The target was an ESAT-6-like protein from Acidimicrobiales.

Target sequence: MSAEIKLRADEARSHADDVRKTKEEAQQLMDSLRNRIDGLVDSFTGRTHDKFIERIDEWKTSNDEMNEALYNLGQFLETAANTIEQVDTDLASQLG

Starting nanobody, numbered sequentially along the chain: QVQLVESGGGLVQTGDSLRLSCAASGRTFSLNAMGWFRQAPGKERELVAAIRLFSGKTYYADFAKGRFTISRDNAKNMLYLRMSSLKPEDTAVYYCAARDRYSRDFSADRFDYWGQGTQVTVSS

The predicted pose of the binder on its target:
């Protein structure tokens, strides 16, 4: 096994793990915000409530796009990690 | 898109308990609220119970208070309705519903996604 190939795979896995952790933290923050928004939806009435809902719906469009992007990023990271592991495994089996 | 599939309906006797389940799949991250509605023959769909998905706050129709409990398993994307002390007037098709927009109102026209329904029949 080439030490250079093993080092690149380890570094790539480490970066993928860091990105995954950051993604999870972002999702937790967004869930916390949605919890607070649920409470606010009940708190306002009349025209203030209508204006609040309009602004929250605008924000929700952006939030849904962010959730889609985070989901896609998670899928990409999983694929990349599996690809790196497969290359490392294939090289080990050939040298054995 | 979101798909909802109900299960757990059936024939039971007055006084019995029954638990309905609803499995949600698809783009469930966009949902803000879910609920249970029911429709008896010749009547309009009426709210049974609703839940805001991120606060967990629940809302019940008057006939359901004290007898029915809505709950959600966030990890499994499952919605439940536990019905106890069932009466013949609870006989209806029960529907799981969900929405991805905010509203203070839980009337049926505020829900975008619907299951096909599960029949609950309570004999006297």
């Amino acid at each position: 096994m080439s030490a250079e190939i093993k080092l690149r795979a380890d570094e790539a896995r480490s970066h993928a793990d860091d990105v995954r952790k950051t993604k999870e933290e972002a999702q937790q923050l967004m869930d916390s915000l949605r919890n607070r928004i649920d409470g606010l939806v009940d708190s306002f009435t009349g025209r203030t409530h209508d204006k609040f809902i309009e602004r929250i719906d605008e924000w929700k469009t952006s939030n849904d796009e962010m959730n889609e992007a985070l989901y896609n990023l998670g899928q990409f990271l999983e694929t990349a990690a599996n690809t790196i592991e497969q290359v490392d495994t294939d090289l080990a089996s050939q040298l054995g | 898109q979101v798909q909802l599939v109900e299960s757990g309906g059936g024939l039971v006797q007055t006084g019995d308990s029954l638990r309905l389940s609803c499995a949600a799949s698809g783009r469930t991250f966009s949902l803000n609220a879910m609920g249970w509605f029911r429709q008896a023959p010749g009547k309009e769909r009426e709210l049974v119970a609703a839940i805001r998905l991120f606060s967990g706050k629940t809302y019940y129709a008057d006939f359901a208070k004290g007898r029915f409990t809505i709950s959600r398993d966030n990890a499994k994307n499952m919605l439940y309705l536990r019905m106890s002390s069932l009466k013949p007037e609870d006989t209806a098709v029960y529907y799981c519903a969900a929405r991805d927009r905010y509203s203070r109102d839980f009337s049926a026209d505020r829900f975008d996604y619907w299951g096909q329904g599960t029949q609950v029949t309570v004999s006297s």

Every structure and binding effect described here was computed, and none was measured.

## Variant 1: R52V

With R52V engineered into CDR2, the nanobody was predicted to be a far looser partner for the target. In the starting design, R52 lay against the target's D38 and V41 and formed a salt bridge with its D42. With valine there, the binder could not be placed reliably. A short, neutral side chain presumably could neither reach those aspartates nor complement their charge. The starting design remained the parent sequence.

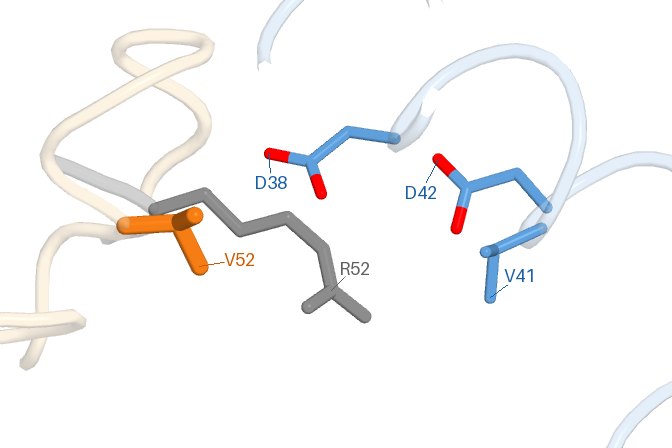
R52V is shown near target residues D38, V41 and D42, with the old side chain in gray, the new one in orange and the target's residues in blue. Each close-up shows one of several predicted models, with close polar atoms joined by dashes; the text counts only contacts that most of the models share.

## Variant 2: F54W

Scoring placed F54W, also in CDR2, above the parent sequence in predicted binding. The phenylalanine had rested on the target's D31, R34 and N35. Tryptophan kept R34 and reached I37, D38, W59 and K60, so its larger ring probably found more nonpolar surface to cover.

Elsewhere, the binder's Y102 gained a hydrogen bond to the target's D38, while its F29 and L31 lost their backbone hydrogen bonds to the target's R34. F54W was carried forward in the new parent sequence.

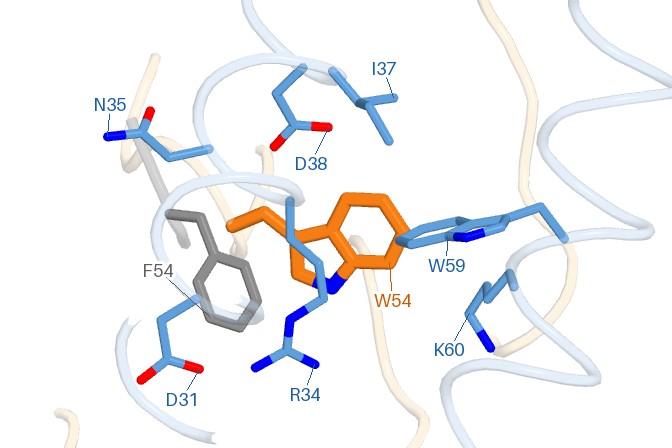
F54W is shown with target residues D31, R34, N35, I37, D38, W59 and K60.

## Variant 3: D100N+R101Y+Y102L+R104Y

The modeled complex suggested that D100N+R101Y+Y102L+R104Y, all in CDR3, loosened binding relative to the parent sequence. Contacts at binder positions 100 and 101 stayed as they were. Leucine at 102 preserved the packing but lacked the hydrogen bond to the target's D38. Tyrosine at 104 gave up a salt bridge with the target's D50 and a hydrogen bond to its G46 backbone. Those polar losses may have mattered, though no single mutation could be blamed, and the set was dropped.

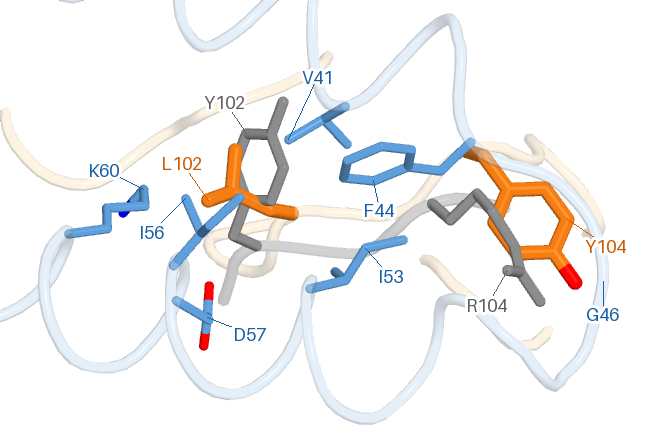
Y102L and R104Y are shown with target residues including V41, G46, I53, I56 and D57.

## Variant 4: R27P+R52Q+L53D+Y102K

In the R27P+R52Q+L53D+Y102K variant, the binder's predicted hold was far weaker, and no trustworthy complex emerged. The mutations spanned all three loops, removing the arginines that paired with the target's E68 and D42 and the tyrosine that covered its V41 and I56. They also put an acid at a position that grazed the target's D38. Any of these could have hurt, and none was kept.

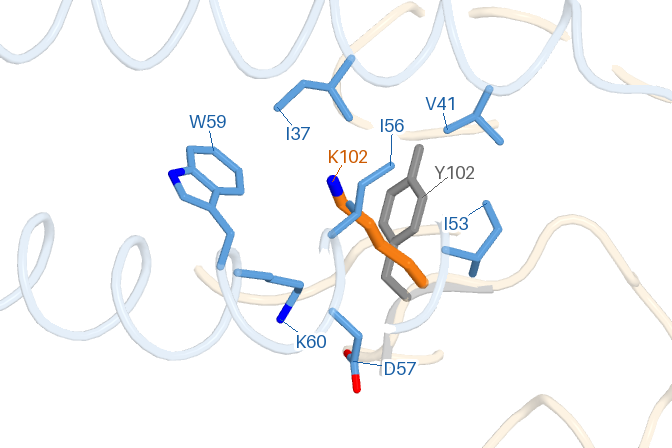
Y102K is laid onto the earlier design's pose, among target residues including V41, I56, D57 and K60.

## Variant 5: R52I+W54F+D100N+R101Y

Once R52I+W54F+D100N+R101Y was built in, the target was expected to find the binder a much looser partner. No dependable binding geometry was found. The set undid the helpful tryptophan and again removed the binder's R52, along with its salt bridge to the target's D42. Earlier single mutations made both plausible causes, but the two CDR3 changes could not be excluded. The parent sequence stayed.

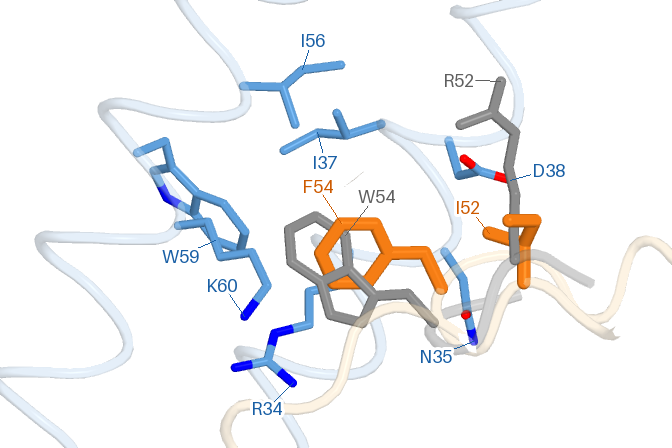
W54F and R52I are shown with target residues including R34, I37, D38, W59 and K60.

## Variant 6: W54D

The computed ranking put W54D far below the parent sequence. The tryptophan had spread across the target's I37 and W59 and their neighbors, whereas the aspartate variant found no convincing fit. Aspartate offers little nonpolar surface, and its charge would probably have sat uncomfortably near the target's D38. The tryptophan was retained.

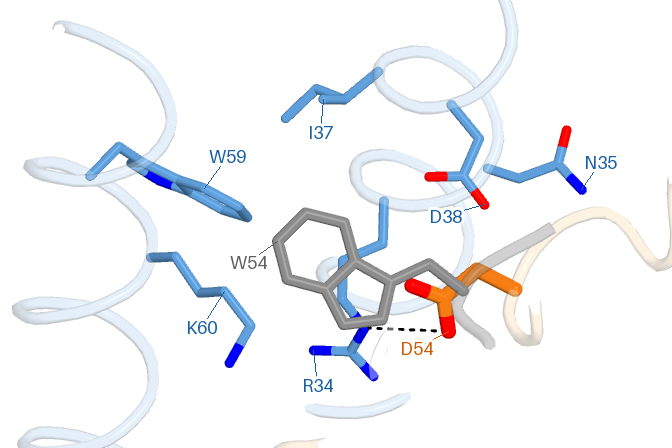
W54D is shown with target residues R34, N35, I37, D38, W59 and K60.

## Variant 7: S30R

The model suggested that S30R, in CDR1, left binding about the same. Serine had made a backbone hydrogen bond to the target's K60, and arginine kept it while also leaning on the target's D64. A backbone bond can survive a change of side chain, which may explain the tolerance. The added packing brought no clear benefit, and the parent sequence was unchanged.

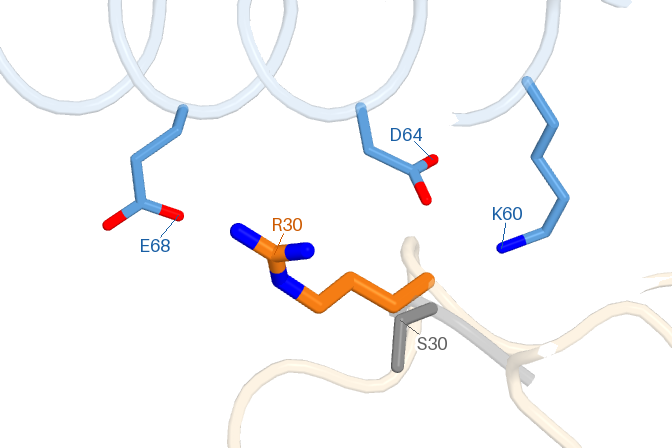
S30R is shown with target residues K60, D64 and E68.

## Variant 8: W54E

In the W54E variant, the computed hold on the target was weaker. Glutamate formed a salt bridge with the target's R34, but it came close to the like charge of D31 and abandoned the packing on I37, W59 and K60. The binder's S55 and Y102 also each lost a hydrogen bond to the target's D38. Glutamate's longer reach may explain why it fared less badly than aspartate, yet a salt bridge apparently could not replace the ring. It was not kept.

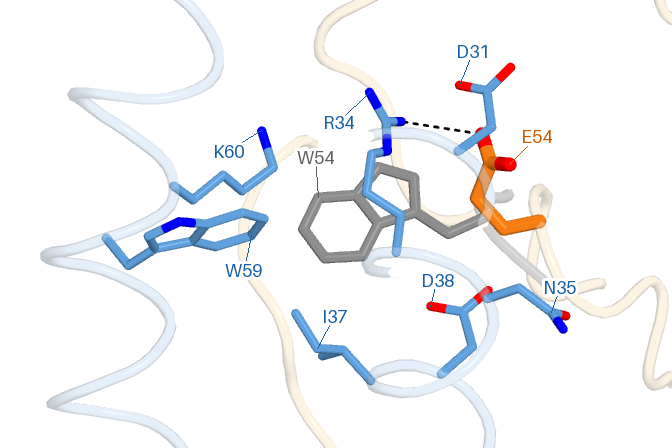
W54E is shown with target residues including D31, R34, I37, D38 and W59.

## Variant 9: R27Y+S30N+R52K+S103P

Engineering in R27Y+S30N+R52K+S103P gave what was predicted to be a far looser partner, with no reliable placement on the target. The binder lost the arginine that paired with the target's E68, and proline may have distorted CDR3 where serine had only brushed the target's I53. Keeping a positive charge at binder position 52 did not protect this combination, although lysine was not tested alone. The variant was discarded.

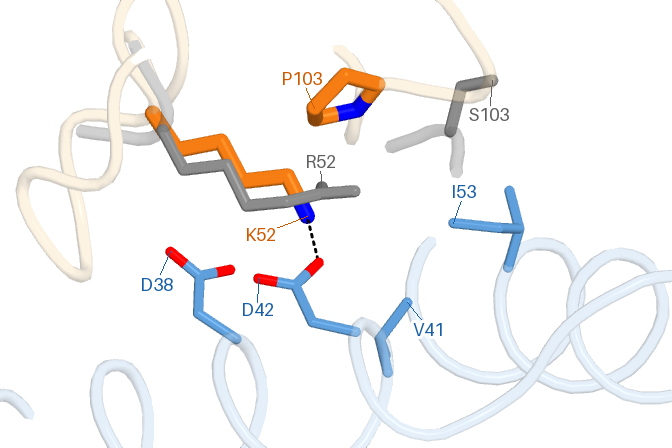
R52K and S103P are shown with target residues D38, V41, D42 and I53.

## Variant 10: R52Y

Scored against the target, R52Y fell far below the parent sequence in predicted affinity. As with valine, the model could not settle on a complex. Since a small and a large neutral residue had both fared badly, bulk alone seemed insufficient. Arginine's positive charge beside the target's D38 and D42 was the likelier requirement, and arginine stayed.

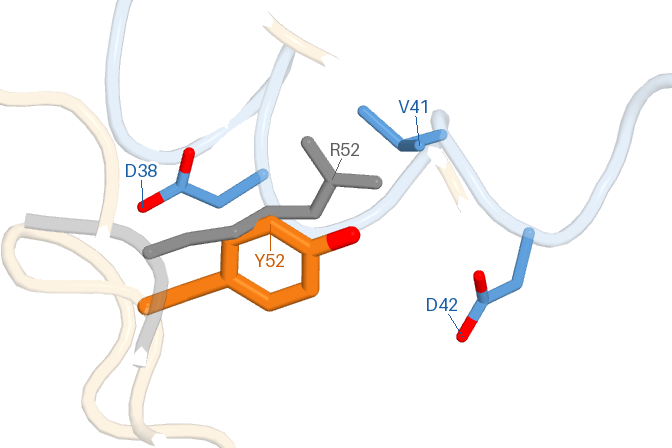
R52Y is shown with target residues D38, V41 and D42.

## Variant 11: F29L

The modeled complex indicated that F29L made little difference to binding. In CDR1, phenylalanine had rested against the target's D64, whereas leucine only skimmed D64 and N67. The binder's W54 also lost its backbone hydrogen bond to the target's D38. Neither that bond nor the ring at position 29 appeared essential, but the parent sequence was not replaced.

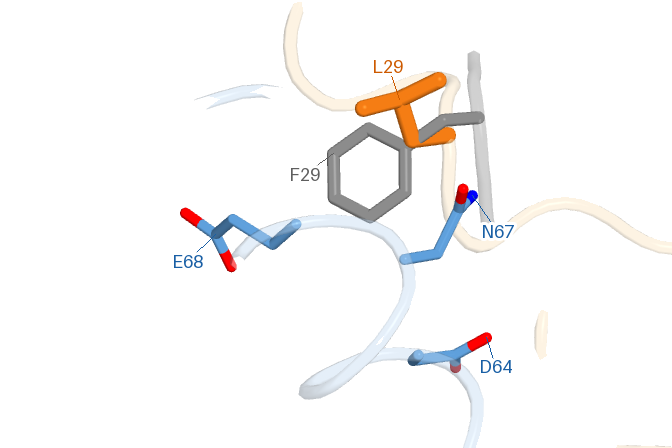
F29L is shown with target residues D64, N67 and E68.

## Variant 12: S30Q

In the S30Q variant, the predicted hold was essentially unchanged. Like arginine, glutamine preserved the backbone hydrogen bond to the target's K60 and added contact with D64. The binder's D100 gained a salt bridge with that lysine but also approached the target's negative D64, effects that may have offset each other. The mutation was left behind.

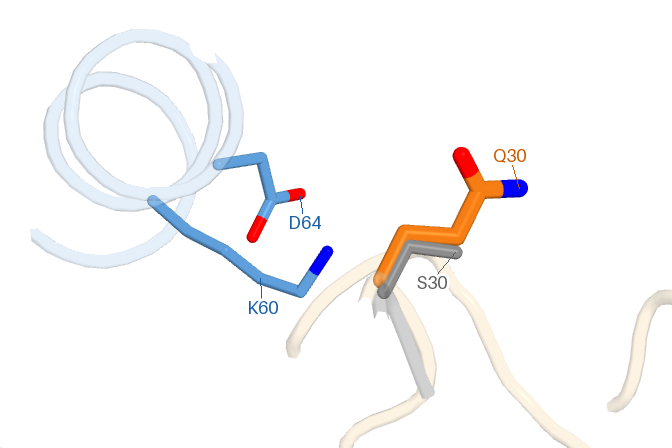
S30Q is shown with target residues K60 and D64.

## Variant 13: S55I

With S55I introduced into CDR2, the nanobody was expected to be a much looser partner. Serine had nestled against the target's D38, hydrogen bonding through both backbone and side chain. The isoleucine variant yielded no credible complex. Its side chain has no hydroxyl and may also have been too bulky for so close an approach, and serine was retained.

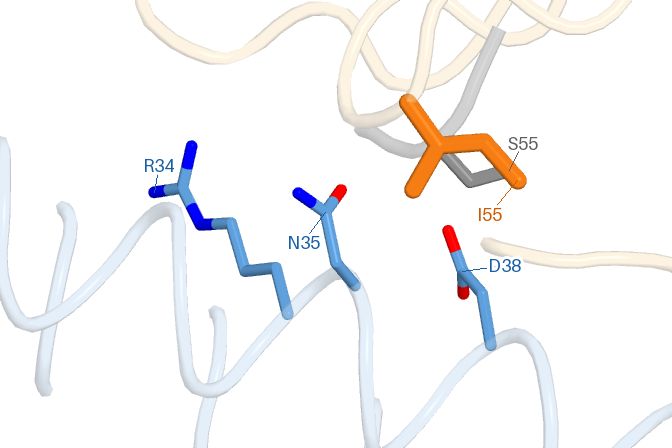
S55I is shown with target residues R34, N35 and D38.

## Variant 14: S30L+D100R+R101Q+Y102P

Predicted binding for S30L+D100R+R101Q+Y102P ranked far below that of the parent sequence, and the binder's position became uncertain. Proline at 102 removed the ring that lay on the target's V41 and I56 and the hydroxyl that bonded to D38. Arginine at 100 may also have been repelled by the target's K60. The four effects could not be separated, and all four mutations were dropped.

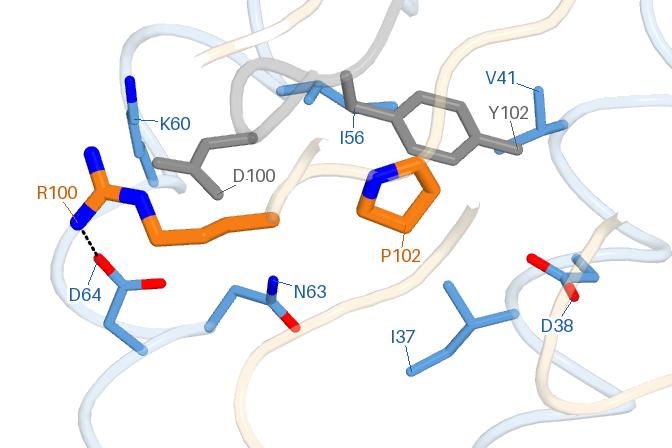
Y102P and D100R are shown with target residues including D38, V41, I56, K60 and D64.

## Variant 15: Y102W

Modeling suggested that Y102W greatly loosened binding relative to the parent sequence. This CDR3 tyrosine had touched the target's V41, I56, D57 and K60 while hydrogen bonding to D38. Tryptophan left no well-defined complex, so being aromatic was evidently not enough. The site probably suited tyrosine's size, its hydroxyl or both, and tyrosine stayed.

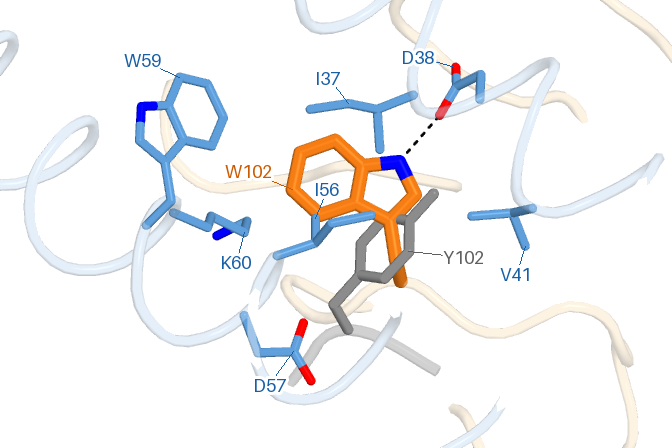
Y102W is shown with target residues including D38, V41, I56, D57 and K60.

## Variant 16: F29L+S30R+N32S+R104I

In the F29L+S30R+N32S+R104I variant, the binder's predicted hold was stronger. Its L29 now lay against the target's E68 and Y71, and its R30 formed salt bridges with the target's D64 and E68. Serine at 32 touched the target's K60, as asparagine had. Isoleucine at 104 kept the packing on the target's V41 and I53 while surrendering the polar links to G46 and D50.

F29L and S30R had each been neutral alone, when these new CDR1 salt bridges were absent. They may have cooperated, but N32S or R104I could also have contributed. All four entered the parent sequence.

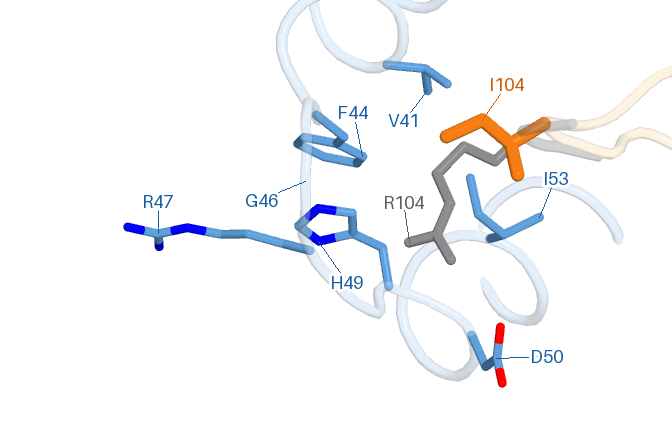
R104I is shown with target residues including V41, G46, H49, D50 and I53.

## Variant 17: S32Y

When S32Y was engineered into this parent sequence, the target was predicted to find it a tighter partner. Serine had contacted the target's K60, whereas tyrosine lay against D38 and hydrogen bonded to it. The binder's R101 also gained packing and a salt bridge with the target's D57. The longer side chain probably helped by carrying a hydroxyl from CDR1 to an aspartate that serine could not reach. The mutation was kept.

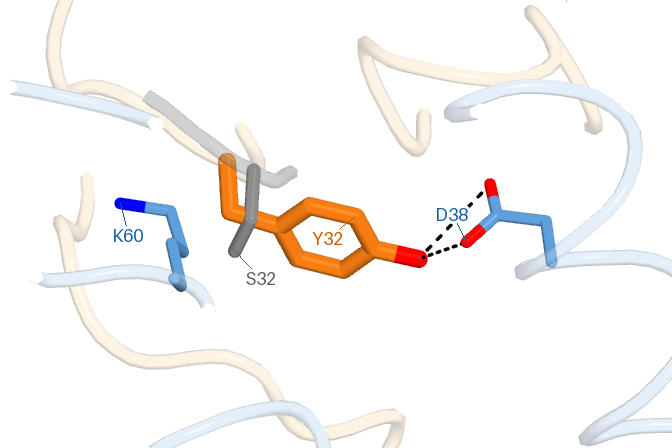
S32Y is shown with target residues D38 and K60.

## What the target favored

The best design carried F29L+S30R+N32Y+F54W+R104I relative to the start. It was predicted to bind far better than the starting nanobody, and its interface was modeled with confidence.

Final sequence: QVQLVESGGGLVQTGDSLRLSCAASGRTLRLYAMGWFRQAPGKERELVAAIRLWSGKTYYADFAKGRFTISRDNAKNMLYLRMSSLKPEDTAVYYCAARDRYSIDFSADRFDYWGQGTQVTVSS

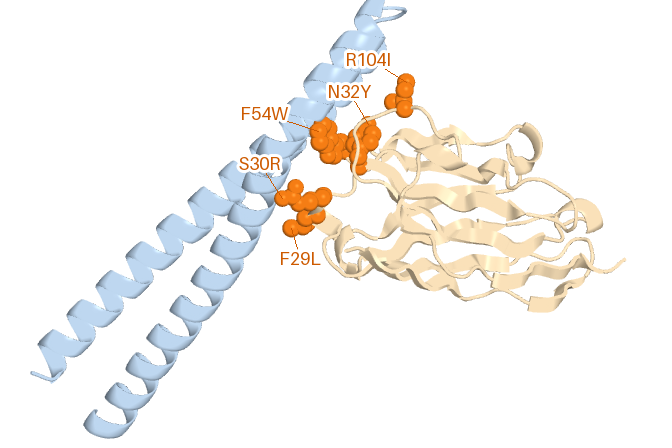
The whole final complex is shown with the target in pale blue, the binder in pale orange and the side chains that differ from the start as orange spheres.

The predictions favored a binder that surrounded the target's D38 with polar partners: arginine at 52, a small hydroxyl-bearing serine at 55, and tyrosines at 32 and 102. They also favored well-matched rings, with the binder's W54 on the target's I37 and W59, and its Y102 on the target's V41 and I56.

Around that core, positive side chains met the acids on the target's helices. The binder's R52 and K57 paired with D42, its R101 with D57, its R27 with E68, and its R30 with D64 and E68. Binder positions 29 and 30 were comparatively tolerant, and 104 accepted isoleucine in combination with other changes.

The predictions argued against neutral replacements at 52, acids at 54, a bulky nonpolar residue at 55 and tryptophan at 102. The same large ring that helped at 54 was costly at 102, so each side chain had to suit its own patch of the target.